Ranking antibody variants against a Pseudomonas winged helix-turn-helix protein

The target was a winged helix-turn-helix domain-containing protein from Pseudomonas.

Target sequence: MTRHSSTEQDRKMSEALRNGPVSTIEAAKNLDIVQPPNTIRRLRKKGHEIRTYWTHQSTEPGRPPHRVAKYILMREAS

Starting antibody Fv, with heavy (HC) and light (LC) chains each numbered sequentially: VH: QVQLVQSGAEVKKPGASVKVSCKASGYTSTEGFYNWMRQAPGQGLEWMGWIFVEAGIMKYADKFQGRVTFTLDTSISTAYMELSRLRSDDTAVYYCARTKDDTLILYYWGQGTLVTVSS VL: DVVMTQSPLSLPVTLGQPASISCRSSQSLVGTFGDILLHWYLQKPGQSPQLLIYKVSNRASGVPDRFSGSGSGTDFTLKISRVEAEDVGVYYCMQTIRMTITFGQGTKLEIK

Backbone model:
């Protein structure tokens, strides 16, 4: 049983999106999601309406912010 | 200290529109959501939707979809709610509320705006 | 849609006595990392609602410790150990799962 299976990653991401916006950095660091864009693609194929927007986020003190994708759930699949 | 100050009471006729403002002071973060609720006289709270400050993305409760519009003017830290095609059962106190972060926990509330719709 | 059901809707209480308000959701409110997204608000007469308890059991700033919350993924309780005159108002439970908000119908607490 792997903790990085696509089924487990889809479950974790969908649960996180129920609570608020999730960045690719947060998905990787906090949810152990290997490739967040692929997870989002699979969730969209299941019928979830998810918006992507771009923001800047500092990953370390003293470094310039990175351009980061964030995802926000608009409507859950039926 | 964070304050949300809403525009004053309004009297409207059926079929008109109303636009309520909600000005934030003491807090100007780009995180979080403005939420709009209403409360008809003697009734409970009803959620109308949110606008996500960072991206200007809106979600409307299904009941209000097509009649309500949320906007932001970030230069003056103000959110707006416009409700169109008013009818008498839209008479209510309208509240704005704001979160502290990217959750939907409503920490800060405006004082409310009474909108009366009558012929 | 998540439906929130409060009981009772009217709660007359004698000063100094305990009070208990129930809230039930039609779906689990368990979110990421085990957080349970159920919150309580108090609307005192003539005032805006104010946050009382968030995430089931966490008292908001300035809320007296006579208020406590408990519950599971669908069944929640707000308790007041000893009701004071300032506790009069309408209590609402509120859920925040699935990027939506739903309020319970409200429980009007009155001193009898």
């Amino acid at each position: 049983m792997t903790r990085h299976s696509s089924t487990e990653q889809d479950r974790k991401m969908s649960e996180a999106l129920r609570n608020g916006p999730v960045s690719t950095i947060e998905a990787a660091k906090n949810l152990d999601i290997v490739q967040p864009p692929n997870t989002i693609r699979r969730l969209r194929k299941k019928g979830h309406e998810i918006r992507t927007y771009w923001t800047h986020q500092s990953t370390e003190p003293g470094r310039p912010p990175h351009r980061v994708a964030k995802y926000i759930l608009m409507r859950e699949a039926s | 200290q964070v304050q949300l100050v809403q525009s004053g009471a309004e009297v409207k006729k059926p079929g008109a529109s109303v636009k309520v403002s909600c000005k934030a002071s003491g807090y100007t973060s780009t995180e979080g959501f403005y939420n709009w609720m209403r409360q008809a006289p003697g009734q409970g709270l009803e959620w109308m939707g949110w606008i996500f400050v960072e991206a200007g993305i809106m979600k409307y409760a299904d009941k209000f979809q097509g009649r309500v519009t949320f906007t932001l003017d970030t230069s003056i830290s103000t959110a707006y709610m416009e409700l169109s095609r008013l009818r008498s059962d839209d008479t209510a106190v309208y509240y704005c509320a704001r979160t502290k972060d990217d959750t939907l926990i409503l920490y800060y509330w405006g004082q409310g705006t009474l909108v009366t719709v009558s012929s | 849609d998540v439906v929130m059901t409060q009981s009772p809707l009217s709660l007359p209480v004698t000063l100094g006595q305990p009070a208990s308000i129930s809230c039930r959701s039609s779906q689990s409110l368990v979110g990421t990392f085990g957080d349970i997204l159920l919150h309580w608000y108090l609307q005192k007469p003539g005032q805006s609602p104010q946050l009382l308890i968030y995430k089931v059991s966490n008292r908001a700033s300035g809320v007296p410790d006579r208020f406590s919350g408990s519950g599971s993924g669908t069944d929640f309780t707000l308790k007041i150990s000893r009701v004071e005159a300032e506790d009069v108002g309408v209590y609402y439970c509120m859920q925040t799962i699935r990027m939506t908000i739903t309020f319970g119908q409200g429980t009007k607490l009155e001193i009898k």

None of these binders was made or assayed, so all structures and effects on binding are predictions.

Step 1 swapped LC glycine 31 to serine and LC threonine 32 to phenylalanine. The pair was predicted to improve binding and became the running best. LC Ser31 rested against target Asn19, which the glycine had only grazed. LC Thr32 had hydrogen bonded to Asn19 and to the backbone of target Glu15 and Ala16. The phenylalanine instead spread across target Lys12, Glu15, Ala16 and Leu31, while its backbone and that of LC Ile97 bonded to Asn19. A broad ring plausibly suited this helical surface, where even charged residues offer nonpolar stems, but this step alone could not divide the credit between the swaps.

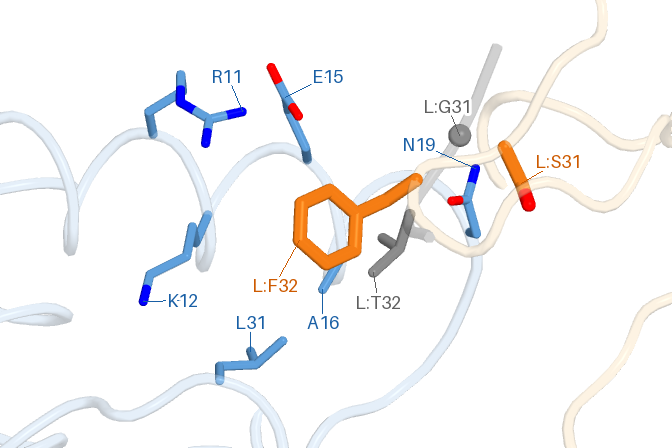
LC glycine 31 to serine and threonine 32 to phenylalanine, with old side chains in gray, new ones in orange, and target residues including Lys12, Glu15, Ala16, Asn19 and Leu31 in blue. These views use one predicted model apiece and draw its polar contacts as dashes; the text counts only contacts that most of the models share.

Step 2 changed LC serine 31 to threonine, and it ranked worse than the running best. The threonine still lay against target Asn19, but the backbones of LC Phe32 and LC Ile97 lost their hydrogen bonds to that residue, and the ring left target Ala16. The extra methyl group may have disturbed the fit of the loop more than contacts regained elsewhere could repay. Serine stayed.

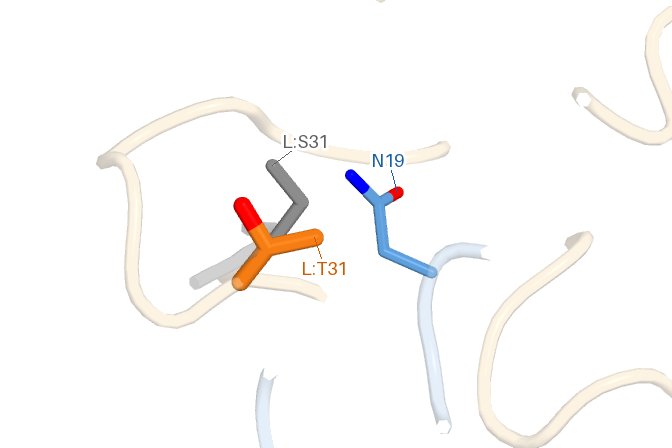
LC serine 31 to threonine, beside target Asn19.

Step 3 tried LC serine 31 to asparagine, which the calculation strongly disfavored. The new amide made a hydrogen bond of its own to target Asn19. Once again, however, LC Phe32 and LC Ile97 lost their backbone bonds to Asn19, and the ring came away from target Ala16. The added bond seemed to come at the expense of its neighbors, and the swap was dropped.

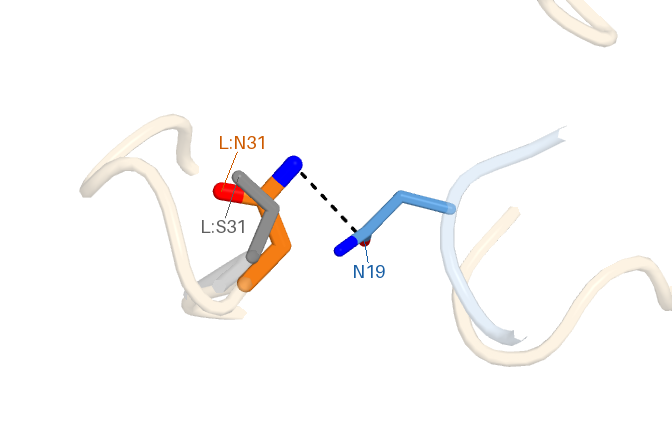
LC serine 31 to asparagine, beside target Asn19.

In step 4, LC phenylalanine 32 to serine was predicted to impair binding severely. The serine reached only target Glu15, giving up Lys12, Ala16 and Leu31, and the backbone bonds to target Asn19 disappeared too. This swap isolated position 32 and suggested that the large nonpolar ring both covered the helical patch and helped seat the loop. Phenylalanine was kept.

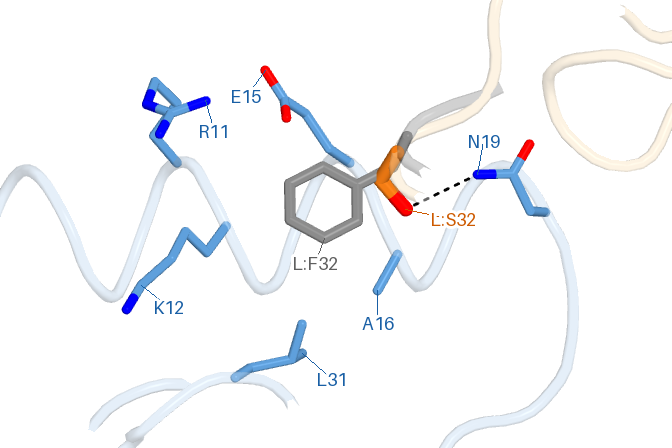
LC phenylalanine 32 to serine, with target Lys12, Glu15, Ala16, Asn19 and Leu31.

Step 5 combined LC serine 31 to histidine with LC phenylalanine 32 to leucine. The variant ranked worse and was set aside. The histidine stayed against target Asn19 and bonded to the backbone of target Glu15. The leucine covered target Lys12 and Glu15 but missed Ala16 and Leu31, and the backbone bonds to Asn19 were again lost. Crowding at position 31, reduced coverage at position 32, or both could have been responsible.

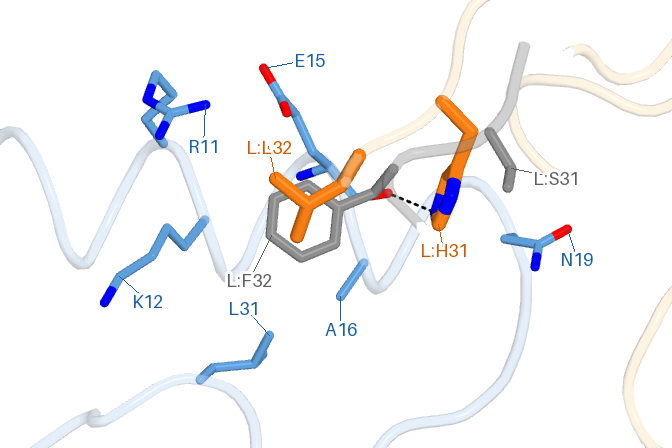
LC serine 31 to histidine and phenylalanine 32 to leucine, with target Lys12, Glu15, Ala16, Asn19 and Leu31.

Step 6 swapped LC phenylalanine 33 to lysine. The calculation favored it, making it the running best. The ring had lain on target Ala16 and Leu31, whereas the lysine only brushed target Glu26. A salt bridge between HC Asp62 and target Arg75 was also lost. A positive charge near Glu26 might have offered some attraction, but the contacts did not really explain the gain.

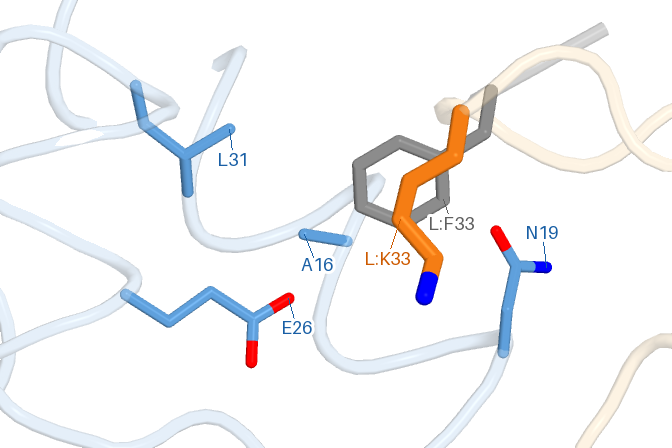
LC phenylalanine 33 to lysine, with target Ala16, Asn19, Glu26 and Leu31.

Step 7, HC aspartate 102 to tyrosine, was predicted to be very harmful. The aspartate, in CDR-H3, had sat against target Pro21 and formed a salt bridge with target Lys70. Tyrosine kept the Pro21 contact but offered the lysine only a neutral hydrogen bond. HC Phe33 also lost touch with Pro21, and LC Ile97 and LC Met99 with target Asn19. The missing charge and the added bulk probably both mattered, and aspartate remained.

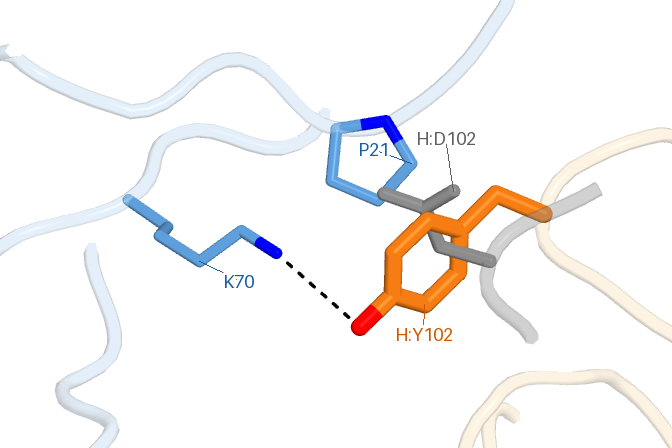
HC aspartate 102 to tyrosine, with target Pro21 and Lys70.

Step 8 changed HC phenylalanine 52 to isoleucine. It ranked better and was carried forward in the running best. From CDR-H2, the isoleucine met the same target strand residues as the ring had, Tyr53 and Ile72. The differences lay elsewhere: HC Glu31 gained a salt bridge to target Lys70, and HC Asp102 settled against that lysine. Meanwhile HC Glu54 let go of target Tyr53 and Thr55, and LC Met99 lost a backbone bond to target Arg18. The smaller hydrophobic side chain may have allowed the heavy chain loops to close around Lys70.

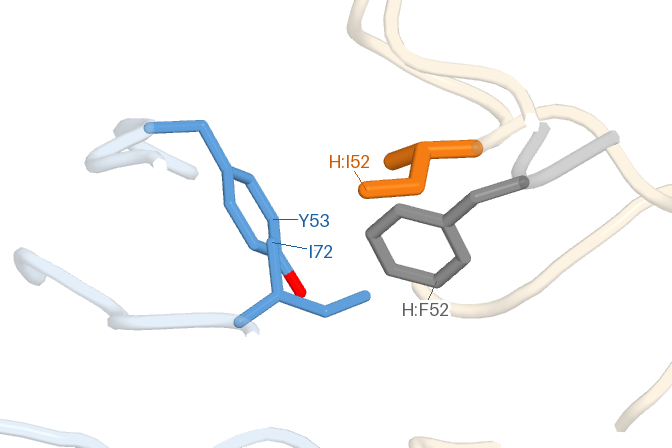
HC phenylalanine 52 to isoleucine, with target Tyr53 and Ile72.

In step 9, HC glutamate 54 to proline was predicted to be harmless, with no real gain. Neither residue held a lasting contact with the target, although HC Glu31 now touched target Thr55. With its side chain no longer engaged, position 54 apparently tolerated both the loss of charge and a stiffer backbone. The running best was unchanged.

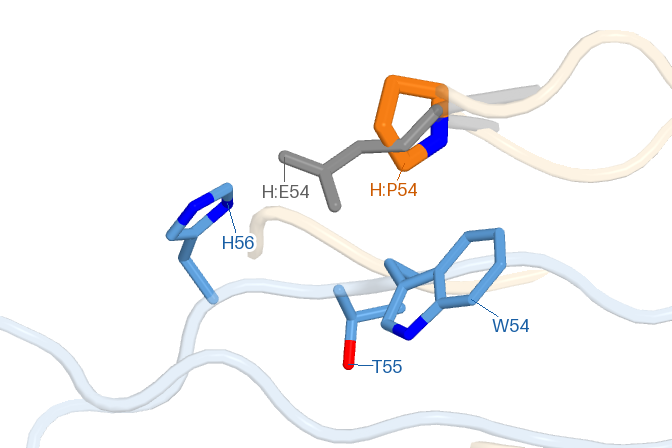
HC glutamate 54 to proline, with target Trp54, Thr55 and His56.

Step 10 paired HC glutamate 31 to histidine with HC tryptophan 50 to glutamine. The calculation disfavored the pair, and neither swap was kept. HC Glu31 had hydrogen bonded to target Gln57 and formed a salt bridge with target Lys70, and histidine traded these for a bond to target Thr55. The tryptophan had covered target Ile72 and Met74, while glutamine found no stable partner. Nearby, HC Phe33 left Ile72, and HC Ile52 and HC Ile57 left target Tyr53. Either the lost charge pair or the thinned hydrophobic cluster could have accounted for the decline.

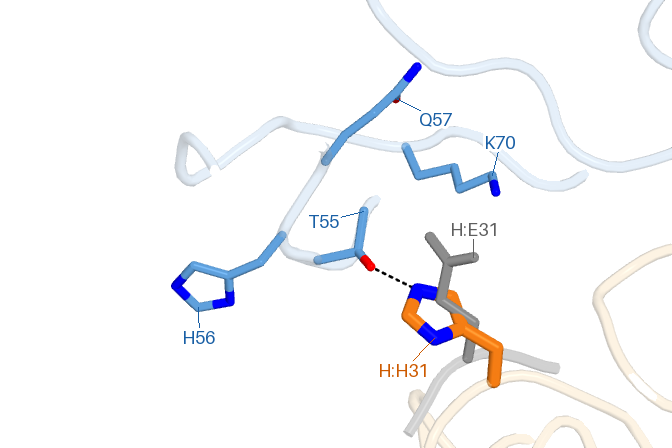
HC glutamate 31 to histidine, with target Thr55, His56, Gln57 and Lys70.

Step 11 swapped HC aspartate 102 to glutamate, which ranked far worse. The salt bridge to target Lys70 and the contact with target Pro21 survived. However, the longer side chain no longer nestled against the lysine, and it brought its negative charge near target Glu26. LC Ile97 also lost its bond to target Asn19. Taken with the tyrosine result, this suggested that the site needed a short reach as well as an acid. Aspartate was retained.

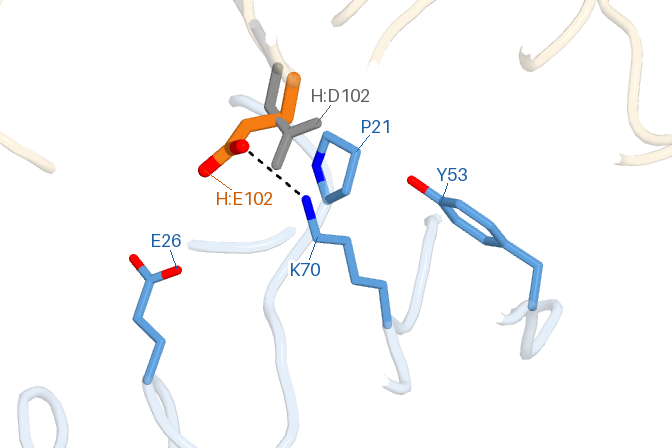
HC aspartate 102 to glutamate, with target Pro21, Glu26, Tyr53 and Lys70.

Step 12, HC threonine 30 to glutamate, left predicted binding about the same. The threonine had only skimmed target His56, the glutamate made no persistent contact, and the other contacts held. This CDR-H1 position seemed too peripheral for a new charge to matter, and the swap was not adopted.

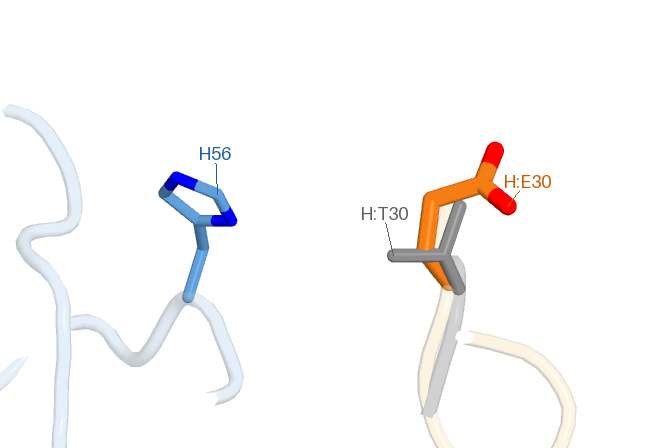
HC threonine 30 to glutamate, near target His56.

Step 13 joined HC glutamate 31 to histidine with LC arginine 98 to glycine. Together they were predicted to impair binding, so the running best stood. The histidine lost the bond to target Gln57 and the salt bridge to target Lys70, making only glancing contacts. In CDR-L3, glycine removed a like-charge encounter with target Arg18 and gained a backbone bond to it, but gave up the salt bridge to target Glu76. Both variants carrying HC His31 had now ranked worse, which hinted at a role for the glutamate, though neither changed it alone.

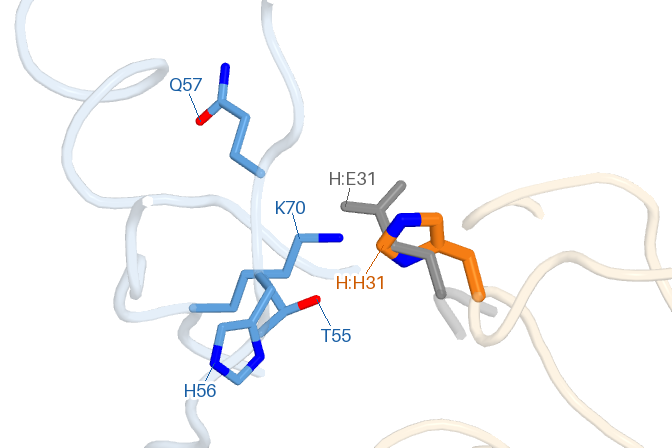
HC glutamate 31 to histidine, with target Thr55, His56, Gln57 and Lys70.

Step 14 swapped HC glutamate 31 to leucine and HC isoleucine 57 to arginine. The calculation heavily disfavored this variant, and it was discarded. The antibody shifted on the target. The leucine lay on target Ile72, without the glutamate's links to Gln57 and Lys70. Where HC Ile57 had rested on target Arg51, Tyr53 and Met74, arginine bonded to the backbone of target Leu17 and Arg18 and lay along Arg18, Leu73 and Met74. Even LC Phe32 lost its hold on target Lys12, Glu15 and Asn19. The new contacts apparently could not make up for the rearrangement, which either swap might have caused.

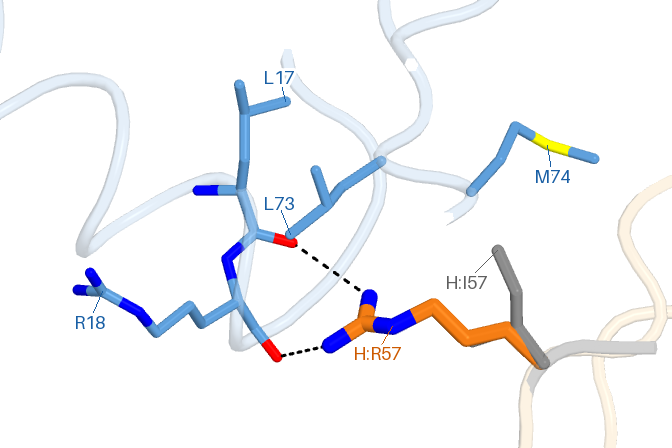
HC isoleucine 57 to arginine, with the old binder overlaid on the new pose beside target Leu17, Arg18, Leu73 and Met74.

Step 15 tried HC threonine 30 to tyrosine, and it ranked about level with the running best. The tyrosine leaned on target His56, which threonine had scarcely reached, and made a backbone hydrogen bond to target Thr55. HC Glu54 also bonded to His56. These extra contacts at the rim brought no clear predicted benefit, and threonine stayed.

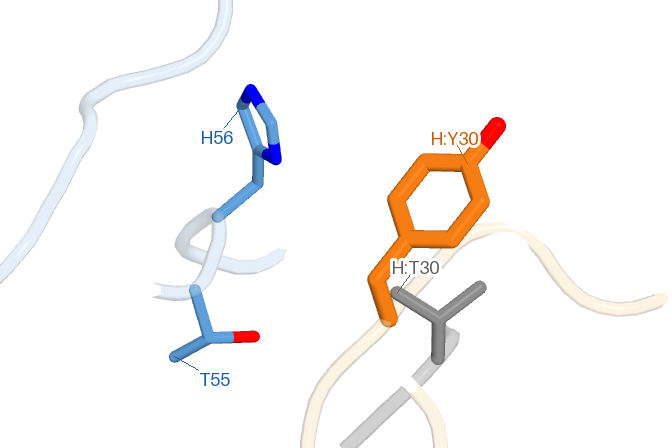
HC threonine 30 to tyrosine, with target Thr55 and His56.

The best design overall was the one from step 8, which ranked far better than the start and had a confidently predicted interface. It carried LC glycine 31 to serine, LC threonine 32 to phenylalanine, LC phenylalanine 33 to lysine and HC phenylalanine 52 to isoleucine.

Final sequence: VH: QVQLVQSGAEVKKPGASVKVSCKASGYTSTEGFYNWMRQAPGQGLEWMGWIIVEAGIMKYADKFQGRVTFTLDTSISTAYMELSRLRSDDTAVYYCARTKDDTLILYYWGQGTLVTVSS VL: DVVMTQSPLSLPVTLGQPASISCRSSQSLVSFKGDILLHWYLQKPGQSPQLLIYKVSNRASGVPDRFSGSGSGTDFTLKISRVEAEDVGVYYCMQTIRMTITFGQGTKLEIK

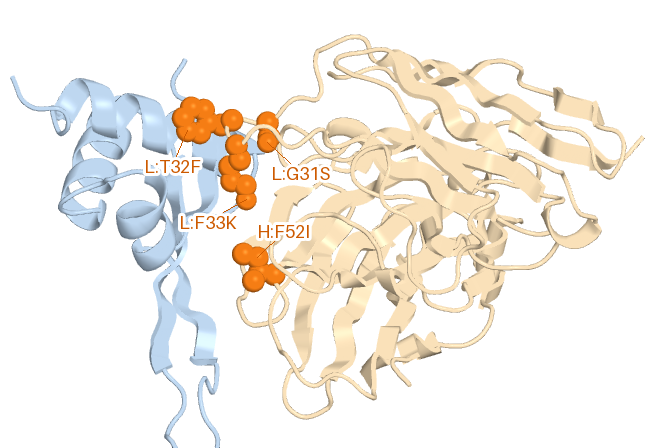
The whole final complex, with the target in pale blue, the binder in pale orange and side chains that differ from the start as orange spheres.

On the helical side of this target, the predictions favored a large aromatic ring at LC 32, covering target Lys12, Glu15, Ala16 and Leu31. Beside it they favored a small serine at LC 31, which left the backbone bonds to target Asn19 intact, and lysine over phenylalanine at LC 33. On the strands, the favored design met target Tyr53, Ile72 and Met74 with a hydrophobic cluster of HC Phe33, Trp50, Ile52, Ala55 and Ile57, with isoleucine preferred to phenylalanine at HC 52. Target Lys70 was best served by a short acid at HC 102, probably supported by HC Glu31, while LC Arg98 paired with target Glu76.

The predictions argued against enlarging LC Ser31, shrinking LC Phe32, or putting a longer or bulkier residue in place of HC Asp102. Less certainly, because those swaps came in pairs, they also argued against polar or charged replacements in the hydrophobic cluster and against removing the salt bridges of HC Glu31 and LC Arg98. HC 30 and HC 54 tolerated the swaps tried but offered no predicted gain.